Researcher: The target is a bacterial DUF433 domain-containing protein: MNKYIEIDPLRCNGKPVIRGTRIPITIILDQLVETESIEKLLKKYPELTYSQVKGVLAYCHSMINHTELEQV

The starting antibody Fv, numbered sequentially along each chain: VH: QVQLVQSGAEVKKPGASVKVSCKASGYTFPGYRISWVRQAPGQGIEWMGWIISDNGITNYAQKVQGRVTMTTDRSTSTAYMDLRSLRSDDTAVYYCARVYLDYDYSSGKLISKEVWGQGTTVTVSS VL: DVVMTQSPLSLPVTLGQPASISCRSSQSVPDDDDGTDLNWFQQRPGQSPRRLIYKISNRESGVPDRFSGSGSGTDFTLKISRVEAEDVGFYYCMQRDDFTRTFGGGTKVEIK

Folding the sequences together gives this model.
């Protein structure tokens, strides 16, 4: 698991979140789709860092590359 | 639940250095921006700079450029601000602060939050 | 460099009455800063500052709805609709961009 993502089955319905928050990574992906770039996303949410957003993308790449999702 | 706990008060002579620590508790320290400000007695708030904890990129206020160094130690979740060549007008309360994003499940919205350390008094006198 | 100018410097207010604090920036932040990142902070006596308002008009979690922020361009306002005793203290505006943060000089709010 990369250092920017956290999964706790007892919290947030077991959804992957940004470590140290309750933010589901899917919300970050939705915002990235809306803003169409990491640069614009970070302008809209300067509380985020490039490393956090990159961590979300790396996690998604890893999940897709293995073709399996965490069983619930 | 994030808390920032700063090191204790310091008394220094002109020309010395001070290093203030800011320890985050409640989780690990990757990927966060830590800002430092100070407030001289009876004065307003002055921004000193920030550091991004995971890559060490900094930006310093022009007024302290060349005298300040900000660092982090991710193994202890601690940020540091080192101010050198101290002068009497560096006497102030020094604060660390962190802005972070949270998610409100009831509204479905991202919420900005800000947490501050308790402050560290640095007195510079001869 | 951005300069933030607050007025008034001192604001005595009768309990229960409205208060209004102005903040003017030396530089407009028009475009890709549609999120003009203009913030308001409160500092009660003996405490660390706390943020009240971010991005001009968004209240921080736990901030009463009697606090509101507004403005655009270079002119911004913090309003307290009905001042309570706990609102005594200093109030600061702050403008930030990707690189820097600049605070206003502060406004002291006190009950007269």
């Amino acid at each position: 698991m990369n250092k920017y993502i956290e999964i706790d089955p007892l919290r947030c319905n077991g959804k992957p979140v940004i470590r140290g928050t309750r933010i589901p990574i899917t919300i970050i992906l939705d915002q990235l789709v809306e803003t169409e770039s990491i640069e614009k996303l970070l302008k809209k949410y300067p509380e985020l860092t490039y490393s956090q957003v990159k961590g979300v993308l790396a996690y998604c790449h890893s999940m897709i590359n293995h073709t399996e999702l965490e069983q619930v | 639940q994030v808390q920032l706990v700063q090191s204790g008060a310091e008394v220094k002579k002109p020309g010395a250095s001070v290093k203030v620590s800011c320890k985050a508790s409640g989780y690990t320290f990757p990927g966060y921006r830590i800002s430092w400000v100070r407030q001289a007695p009876g004065q307003g708030i002055e921004w000193m700079g920030w550091i991004i904890s995971d890559n060490g990129i900094t930006n310093y206020a022009q007024k302290v450029q060349g005298r300040v160094t900000m660092t982090t130690d991710r193994s202890t979740s601690t940020a540091y601000m080192d101010l050198r060549s101290l002068r009497s007008d560096d006497t102030a309360v020094y604060y660390c602060a962190r802005v972070y994003l949270d998610y409100d499940y009831s509204s479905g919205k991202l919420i900005s939050k800000e947490v501050w350390g308790q402050g560290t008094t640095v007195t510079v006198s001869s | 460099d951005v300069v933030m100018t607050q007025s008034p410097l001192s604001l005595p207010v009768t309990l229960g009455q409205p208060a209004s604090i102005s903040c003017r920036s030396s530089q407009s932040v028009p475009d890709d800063d549609d999120g003009t990142d203009l913030n308001w902070f409160q500092q009660r006596p003996g405490q660390s500052p706390r943020r009240l308002i971010y991005k001009i008009s968004n209240r921080e979690s736990g901030v009463p709805d009697r606090f509101s922020g507004s403005g655009s361009g270079t002119d911004f306002t913090l309003k307290i609709s009905r001042v309570e005793a706990e609102d005594v203290g200093f109030y600061y505006c702050m403008q930030r961009d990707d690189f820097t943060r600049t605070f206003g000089g502060g406004t002291k709010v006190e009950i007269k």

Modeller: All structures and binding outcomes here are computed from models of the complex, not measured.

Researcher: The first candidate is heavy S112F, in CDR-H3, where the serine hydrogen-bonds to target Glu47. How does it fare?

Modeller: It is predicted to bind worse, and no reliable pose emerges. Phenylalanine cannot make that bond and probably crowds the site. The starting design remains the parent.

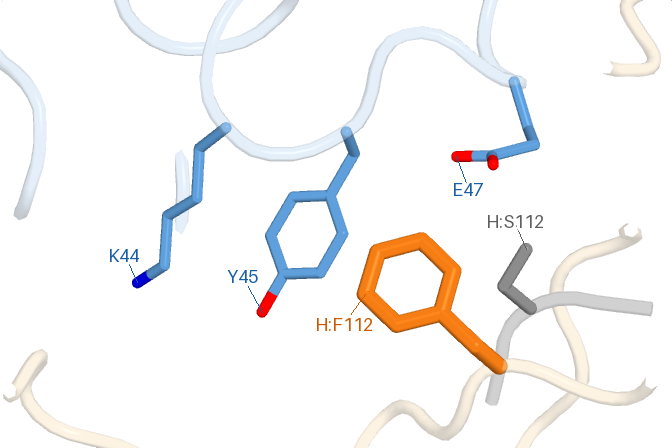
Heavy S112F near target Lys44, Tyr45 and Glu47, with the old side chain gray, the new one orange and target residues blue. The close-ups each come from a single predicted structure, whose polar contacts are dashed; the text follows the consensus of the predictions, so the two can differ.

Researcher: What about heavy L110F? That CDR-H3 leucine rests against target Ile23, Ile27 and Tyr45.

Modeller: The calculation strongly disfavors it and leaves the docking uncertain. The patch is hydrophobic, but a rigid ring may fit it less well than leucine. The parent stays.

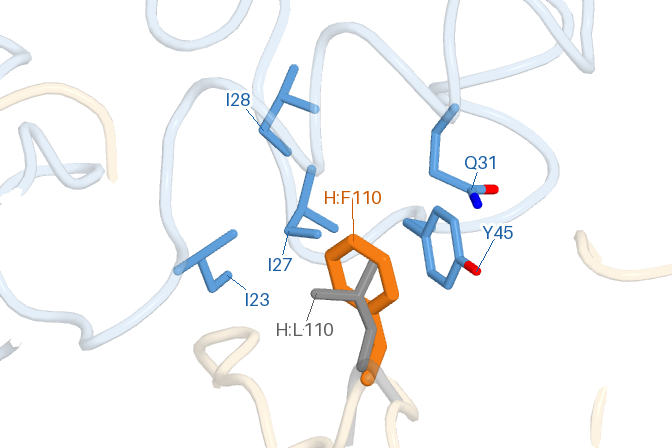
Heavy L110F with target Ile23, Ile27, Ile28, Gln31 and Tyr45.

Researcher: Take heavy L101N+Y103F+S112N, all in CDR-H3. Leu101 contacts target Ile23, Tyr45, Glu47 and Leu48. Tyr103 lies on target Ile23, Pro24 and Ile27, its backbone bonding to Arg22. Ser112 bonds to target Glu47.

Modeller: Predicted binding is far worse, with no dependable pose, so all are dropped. A polar asparagine in heavy Leu101's largely hydrophobic site is a plausible cause, but the edits cannot be separated.

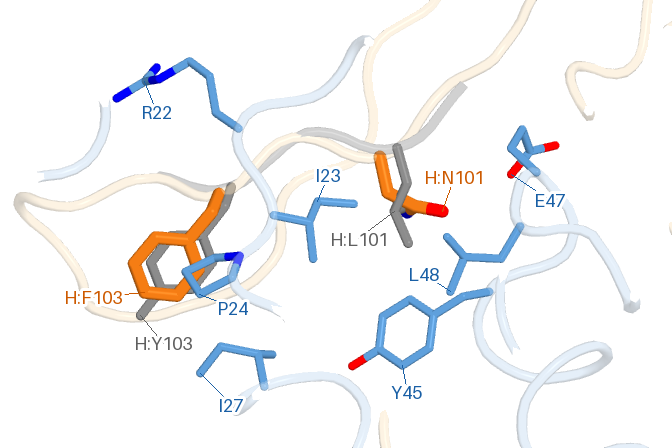
Heavy L101N+Y103F among target Arg22, Ile23, Pro24, Ile27, Tyr45, Glu47 and Leu48.

Researcher: And heavy F29S+N55D+E114A, in CDR-H1, H2 and H3 respectively? None of the old residues keeps in contact with the target.

Modeller: This is favored by the calculation and becomes the parent. Heavy Ser29 hydrogen-bonds to target Gln52 and the backbone of Arg19, while heavy Ile52 now meets target Thr49. A small hydroxyl seems suited to this polar edge. Heavy Asp55 and Ala114 make no lasting contact, though they could contribute indirectly.

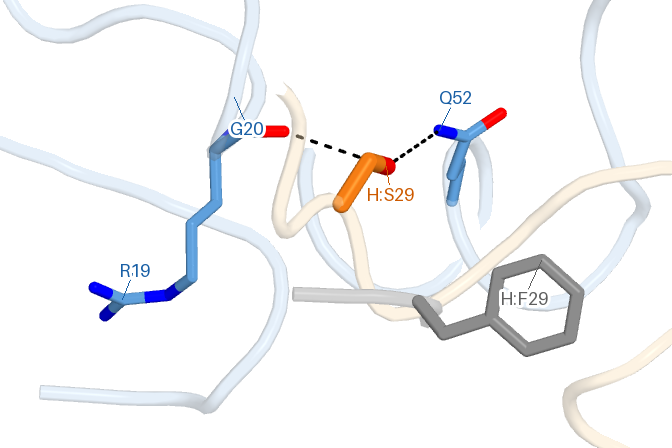
Heavy F29S near target Arg19, Gly20 and Gln52, with the old binder laid onto the new pose.

Researcher: In CDR-L1, light Asp33 grazes target Lys40 and light Asp37 grazes target Pro46. What does D33E+D37S do?

Modeller: Predicted binding is about the same, so the parent stands. Neither new residue holds a contact, and there was probably little to lose.

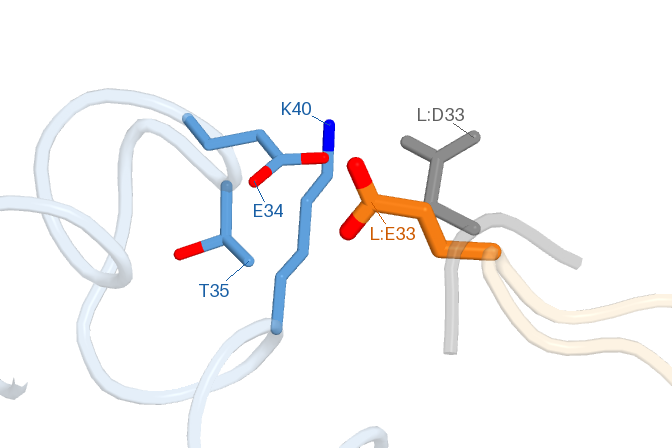
Light D33E near target Glu34, Thr35 and Lys40.

Researcher: How about heavy S112K, replacing the serine bonded to target Glu47?

Modeller: It is strongly disfavored by the calculation and set aside, with no trustworthy pose. Lysine could in principle pair with glutamate, but its failure alongside phenylalanine's suggests room for only a short side chain.

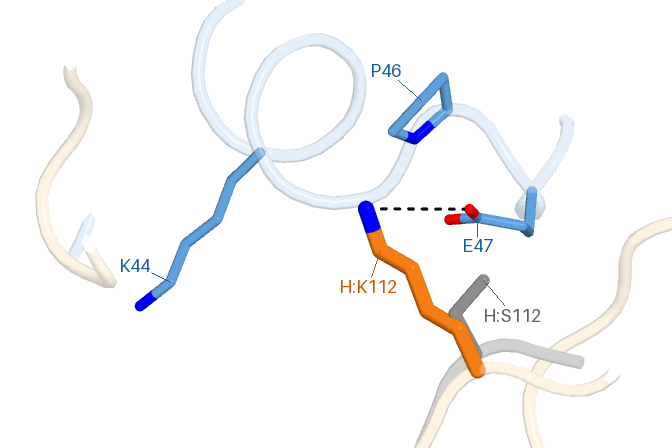
Heavy S112K beside target Lys44, Pro46 and Glu47.

Researcher: Consider light P30D+T36N, at CDR-L1 positions with no stable target contact.

Modeller: The pair is predicted to bind better and is carried forward. Neither new residue engages the target, so contacts do not explain the gain. Loop shape or the added negative charge might matter.

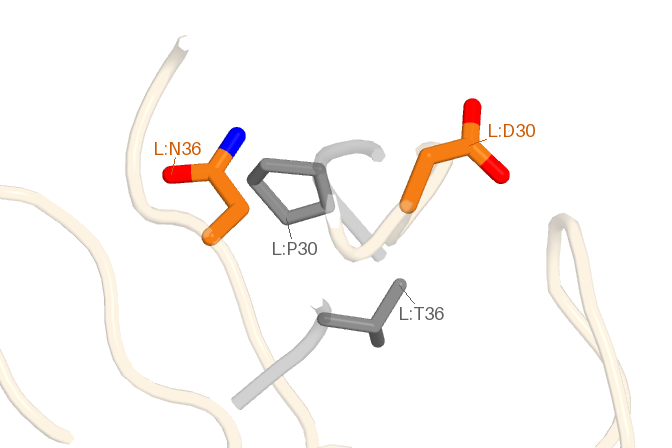
Light P30D+T36N, with no target residue close enough to draw.

Researcher: Heavy Thr28, in CDR-H1, brushes target Arg19 and Gly20. What happens with T28S?

Modeller: The calculation is essentially indifferent, and the parent is kept. Serine brushes the same residues, and heavy Pro30 picks up target Lys3. The threonine's methyl group appears dispensable.

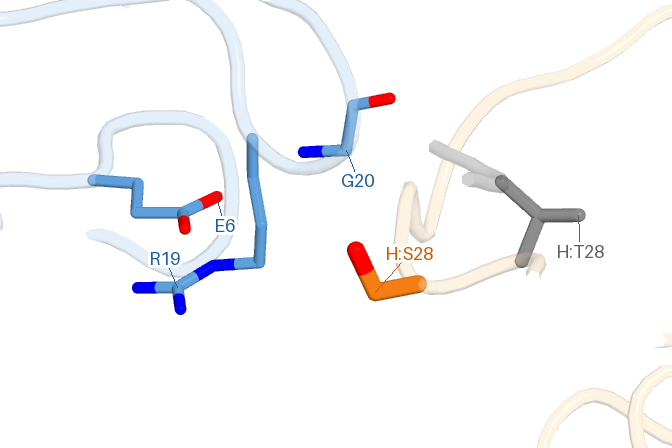
Heavy T28S near target Glu6, Arg19 and Gly20.

Researcher: Next is heavy P30V+Y105V with light D33Q. Heavy Pro30 sits against target Tyr4 and Arg19. Heavy Tyr105, in CDR-H3, covers target Cys12, Arg22 and Pro24 and bonds to the Arg22 backbone. Light Asp33 skims target Lys40 and Lys43.

Modeller: This candidate is predicted to bind worse and is not kept. Heavy Val105 loses the tyrosine's contacts, heavy Val30 retains only target Tyr4, and light Gln33 stays peripheral. Heavy Ser29 loses its hydrogen bonds, although heavy Tyr27 gains one to the target Thr21 backbone. Valine's short reach at heavy 105 is a likely contributor, but is not isolated.

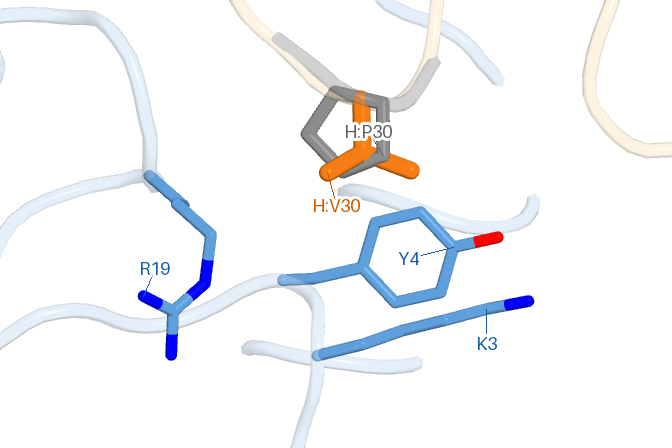
Heavy P30V with target Lys3, Tyr4 and Arg19.

Researcher: What of heavy Y103R+L110Y? Both old residues lie on target Ile23 and Ile27, with Tyr103 also reaching target Pro24 and Leu110 reaching target Tyr45.

Modeller: The calculation heavily disfavors it and finds no convincing pose, so the parent holds. Bringing a charge and a bulky polar ring onto a hydrophobic patch probably spoils the fit.

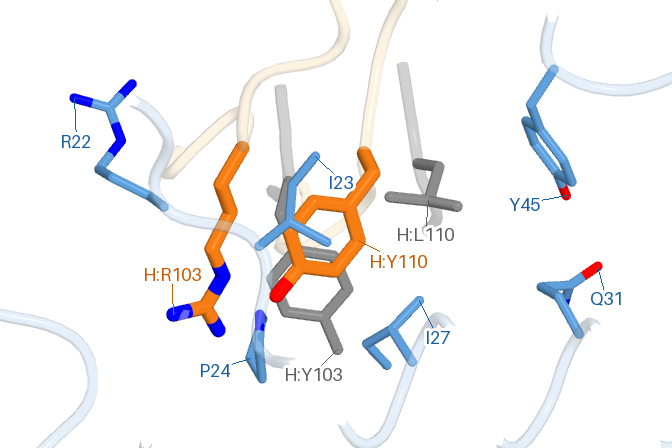
Heavy Y103R+L110Y among target Arg22, Ile23, Pro24, Ile27, Gln31 and Tyr45.

Researcher: And heavy Y100F+L101V? Tyr100 only grazes target Glu47, while Leu101 nestles among target Ile23, Tyr45, Glu47 and Leu48.

Modeller: Though conservative, the pair is predicted to bind much worse, lacks a settled pose and is discarded. Valine may be too short for the site, or the lost hydroxyl may help support the loop.

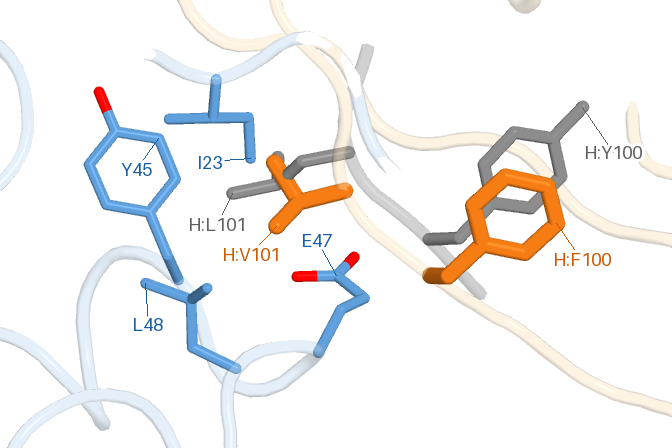
Heavy Y100F+L101V with target Ile23, Tyr45, Glu47 and Leu48.

Researcher: Take heavy Y103F+L110Y with light D34H. The heavy residues share the target's Ile23 and Ile27 patch, and light Asp34, in CDR-L1, just reaches target Lys43.

Modeller: It is sharply disfavored by the calculation, with the docking unresolved, and the parent is unchanged. A ring at heavy 110 is again suspect. Heavy Y103F has appeared only with other edits, so its own effect is unknown.

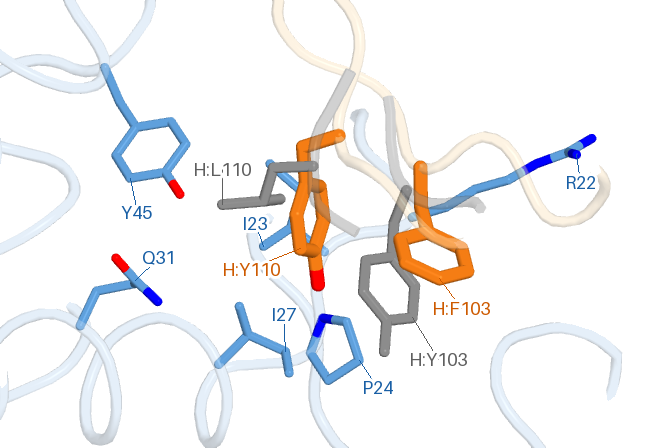
Heavy Y103F+L110Y near target Arg22, Ile23, Pro24, Ile27, Gln31 and Tyr45.

Researcher: What if heavy L110F comes with light G35D? The leucine contacts target Ile23, Ile27 and Tyr45, and the CDR-L1 glycine skirts target Lys43.

Modeller: Predicted binding is worse, so neither is adopted. This time there is a pose: heavy Phe110 keeps the leucine's partners and adds target Ile28 and Gln31, while light Asp35 grazes target Lys43 and Lys44. Heavy Pro30 gains target Lys3 and heavy Asp102 bonds to the target Arg22 backbone, but heavy Ser29 loses target Gln52. The ring may shift the binder, so wider contact need not mean a better fit.

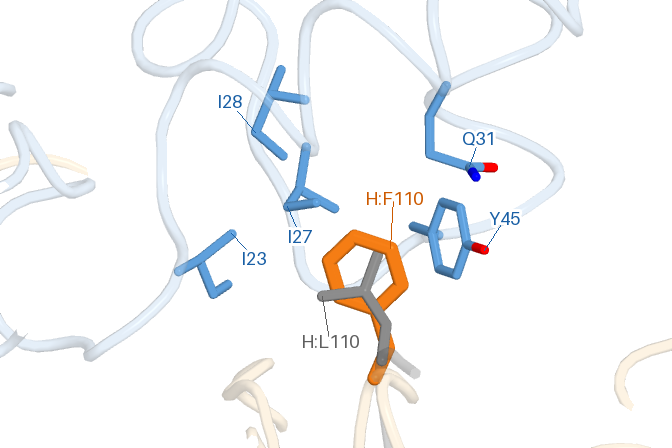
Heavy L110F against target Ile23, Ile27, Ile28, Gln31 and Tyr45.

Researcher: How does light D34M+R96A fare? Asp34 is marginally in touch with target Lys43, and Arg96, in CDR-L3, leans on target Pro46.

Modeller: The prediction hardly moves, and the parent stays. Light Met34 settles against target Thr35, Lys40 and Lys44, while light Ala96 loses contact. Gain and loss may cancel, or both may be minor.

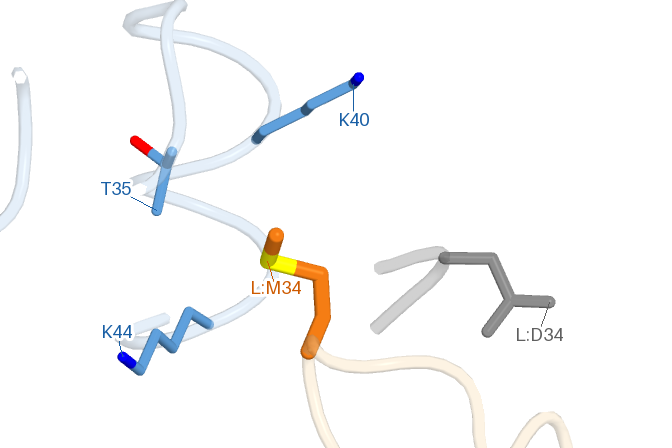
Light D34M near target Thr35, Lys40 and Lys44, with the old binder laid onto the new pose.

Researcher: Light Arg101, also in CDR-L3, has no persistent target contact. What about R101Y?

Modeller: The calculation favors it, making it the new parent. The tyrosine only brushes target Pro46, but heavy Arg33 now bonds to that proline's backbone, light Arg96 bonds to the target Lys43 backbone, and light Phe99 meets target Leu42. Removing a positive charge may let these loops settle closer to this lysine-rich stretch.

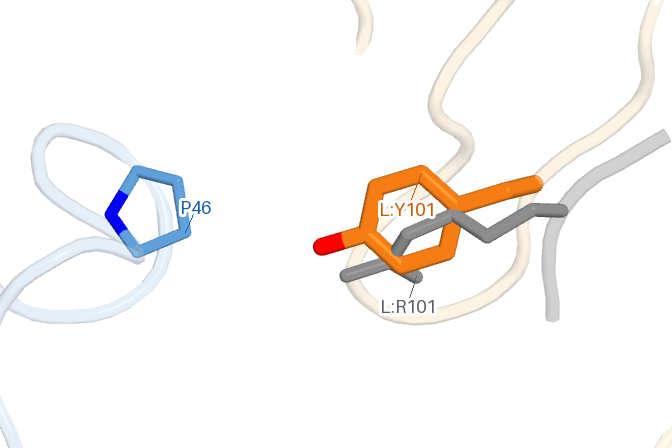
Light R101Y beside target Pro46.

Researcher: And heavy G31L? This CDR-H1 glycine hydrogen-bonds through its backbone to target Gln52.

Modeller: It is predicted to bind worse and is left behind. The leucine makes no steady contact. Heavy Ser29 also loses target Gln52, heavy Pro30 loses target Tyr4, and light Asp33 loses target Lys44. Glycine's smallness or flexibility probably lets the loop lie close.

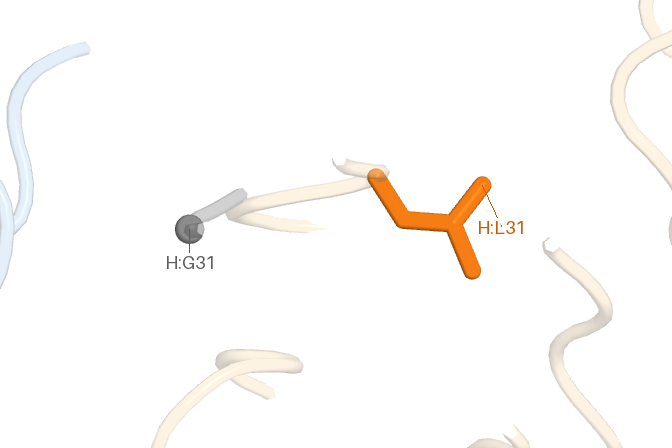
Heavy G31L, with the old binder laid onto the new pose and no target residue near enough to draw.

Researcher: What about heavy Y105D with light Y101G? Heavy Tyr105 spans target Cys12, Arg22 and Pro24 and bonds to the Arg22 backbone, while light Tyr101 brushes target Pro46.

Modeller: The calculation disfavors it by a wide margin, so the parent remains. Heavy Asp105 forms a salt bridge with target Arg22 but gives up the ring's packing, and light Gly101 loses contact. Heavy Tyr103 loses its backbone bond to target Arg22. Heavy Gly31 shifts from target Gln52 to Thr49, and heavy Asp54 from target Ser51 to a salt bridge with Lys3. New charge pairs apparently cannot make up for removing both tyrosines.

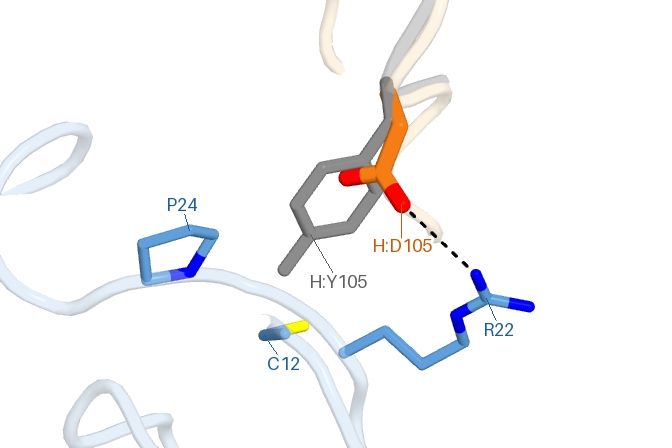
Heavy Y105D with target Cys12, Arg22 and Pro24.

Researcher: Which design is best overall?

Modeller: The one carrying heavy F29S+N55D+E114A and light P30D+T36N+R101Y. It is predicted to bind far better than the start, with a confidently modelled interface: VH: QVQLVQSGAEVKKPGASVKVSCKASGYTSPGYRISWVRQAPGQGIEWMGWIISDDGITNYAQKVQGRVTMTTDRSTSTAYMDLRSLRSDDTAVYYCARVYLDYDYSSGKLISKAVWGQGTTVTVSS VL: DVVMTQSPLSLPVTLGQPASISCRSSQSVDDDDDGNDLNWFQQRPGQSPRRLIYKISNRESGVPDRFSGSGSGTDFTLKISRVEAEDVGFYYCMQRDDFTYTFGGGTKVEIK

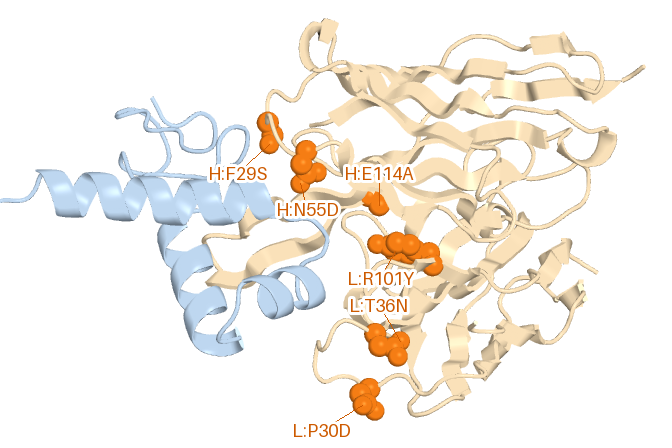
The final complex, with the target pale blue, the binder pale orange and side chains that differ from the start as orange spheres.

Researcher: What does this target want from a binder?

Modeller: The predictions favor keeping the CDR-H3 core. That means leucines at heavy 101 and 110 and tyrosine at heavy 103 over the hydrophobic surface of target Ile23, Pro24, Ile27, Tyr45 and Leu48. Heavy Tyr105 and Asp102 hold target Arg22 by packing and a salt bridge, and the small heavy Ser112 bonds to target Glu47. Evidence for heavy 101, 103 and 105 comes only from combined edits.

The predicted gains come from around that core, at residues that initially had no steady contact. The favored design has heavy Ser29 and Gly31 bonding to target Gln52, and a neutral tyrosine at light 101, with CDR-L3 lying along target Leu42, Lys43 and Pro46 and light Asp98 pairing with that lysine.

The calculations argue against rings at heavy 110, large side chains at heavy 112 or 31, and trading core packing for polar or charged groups, even when a new salt bridge forms.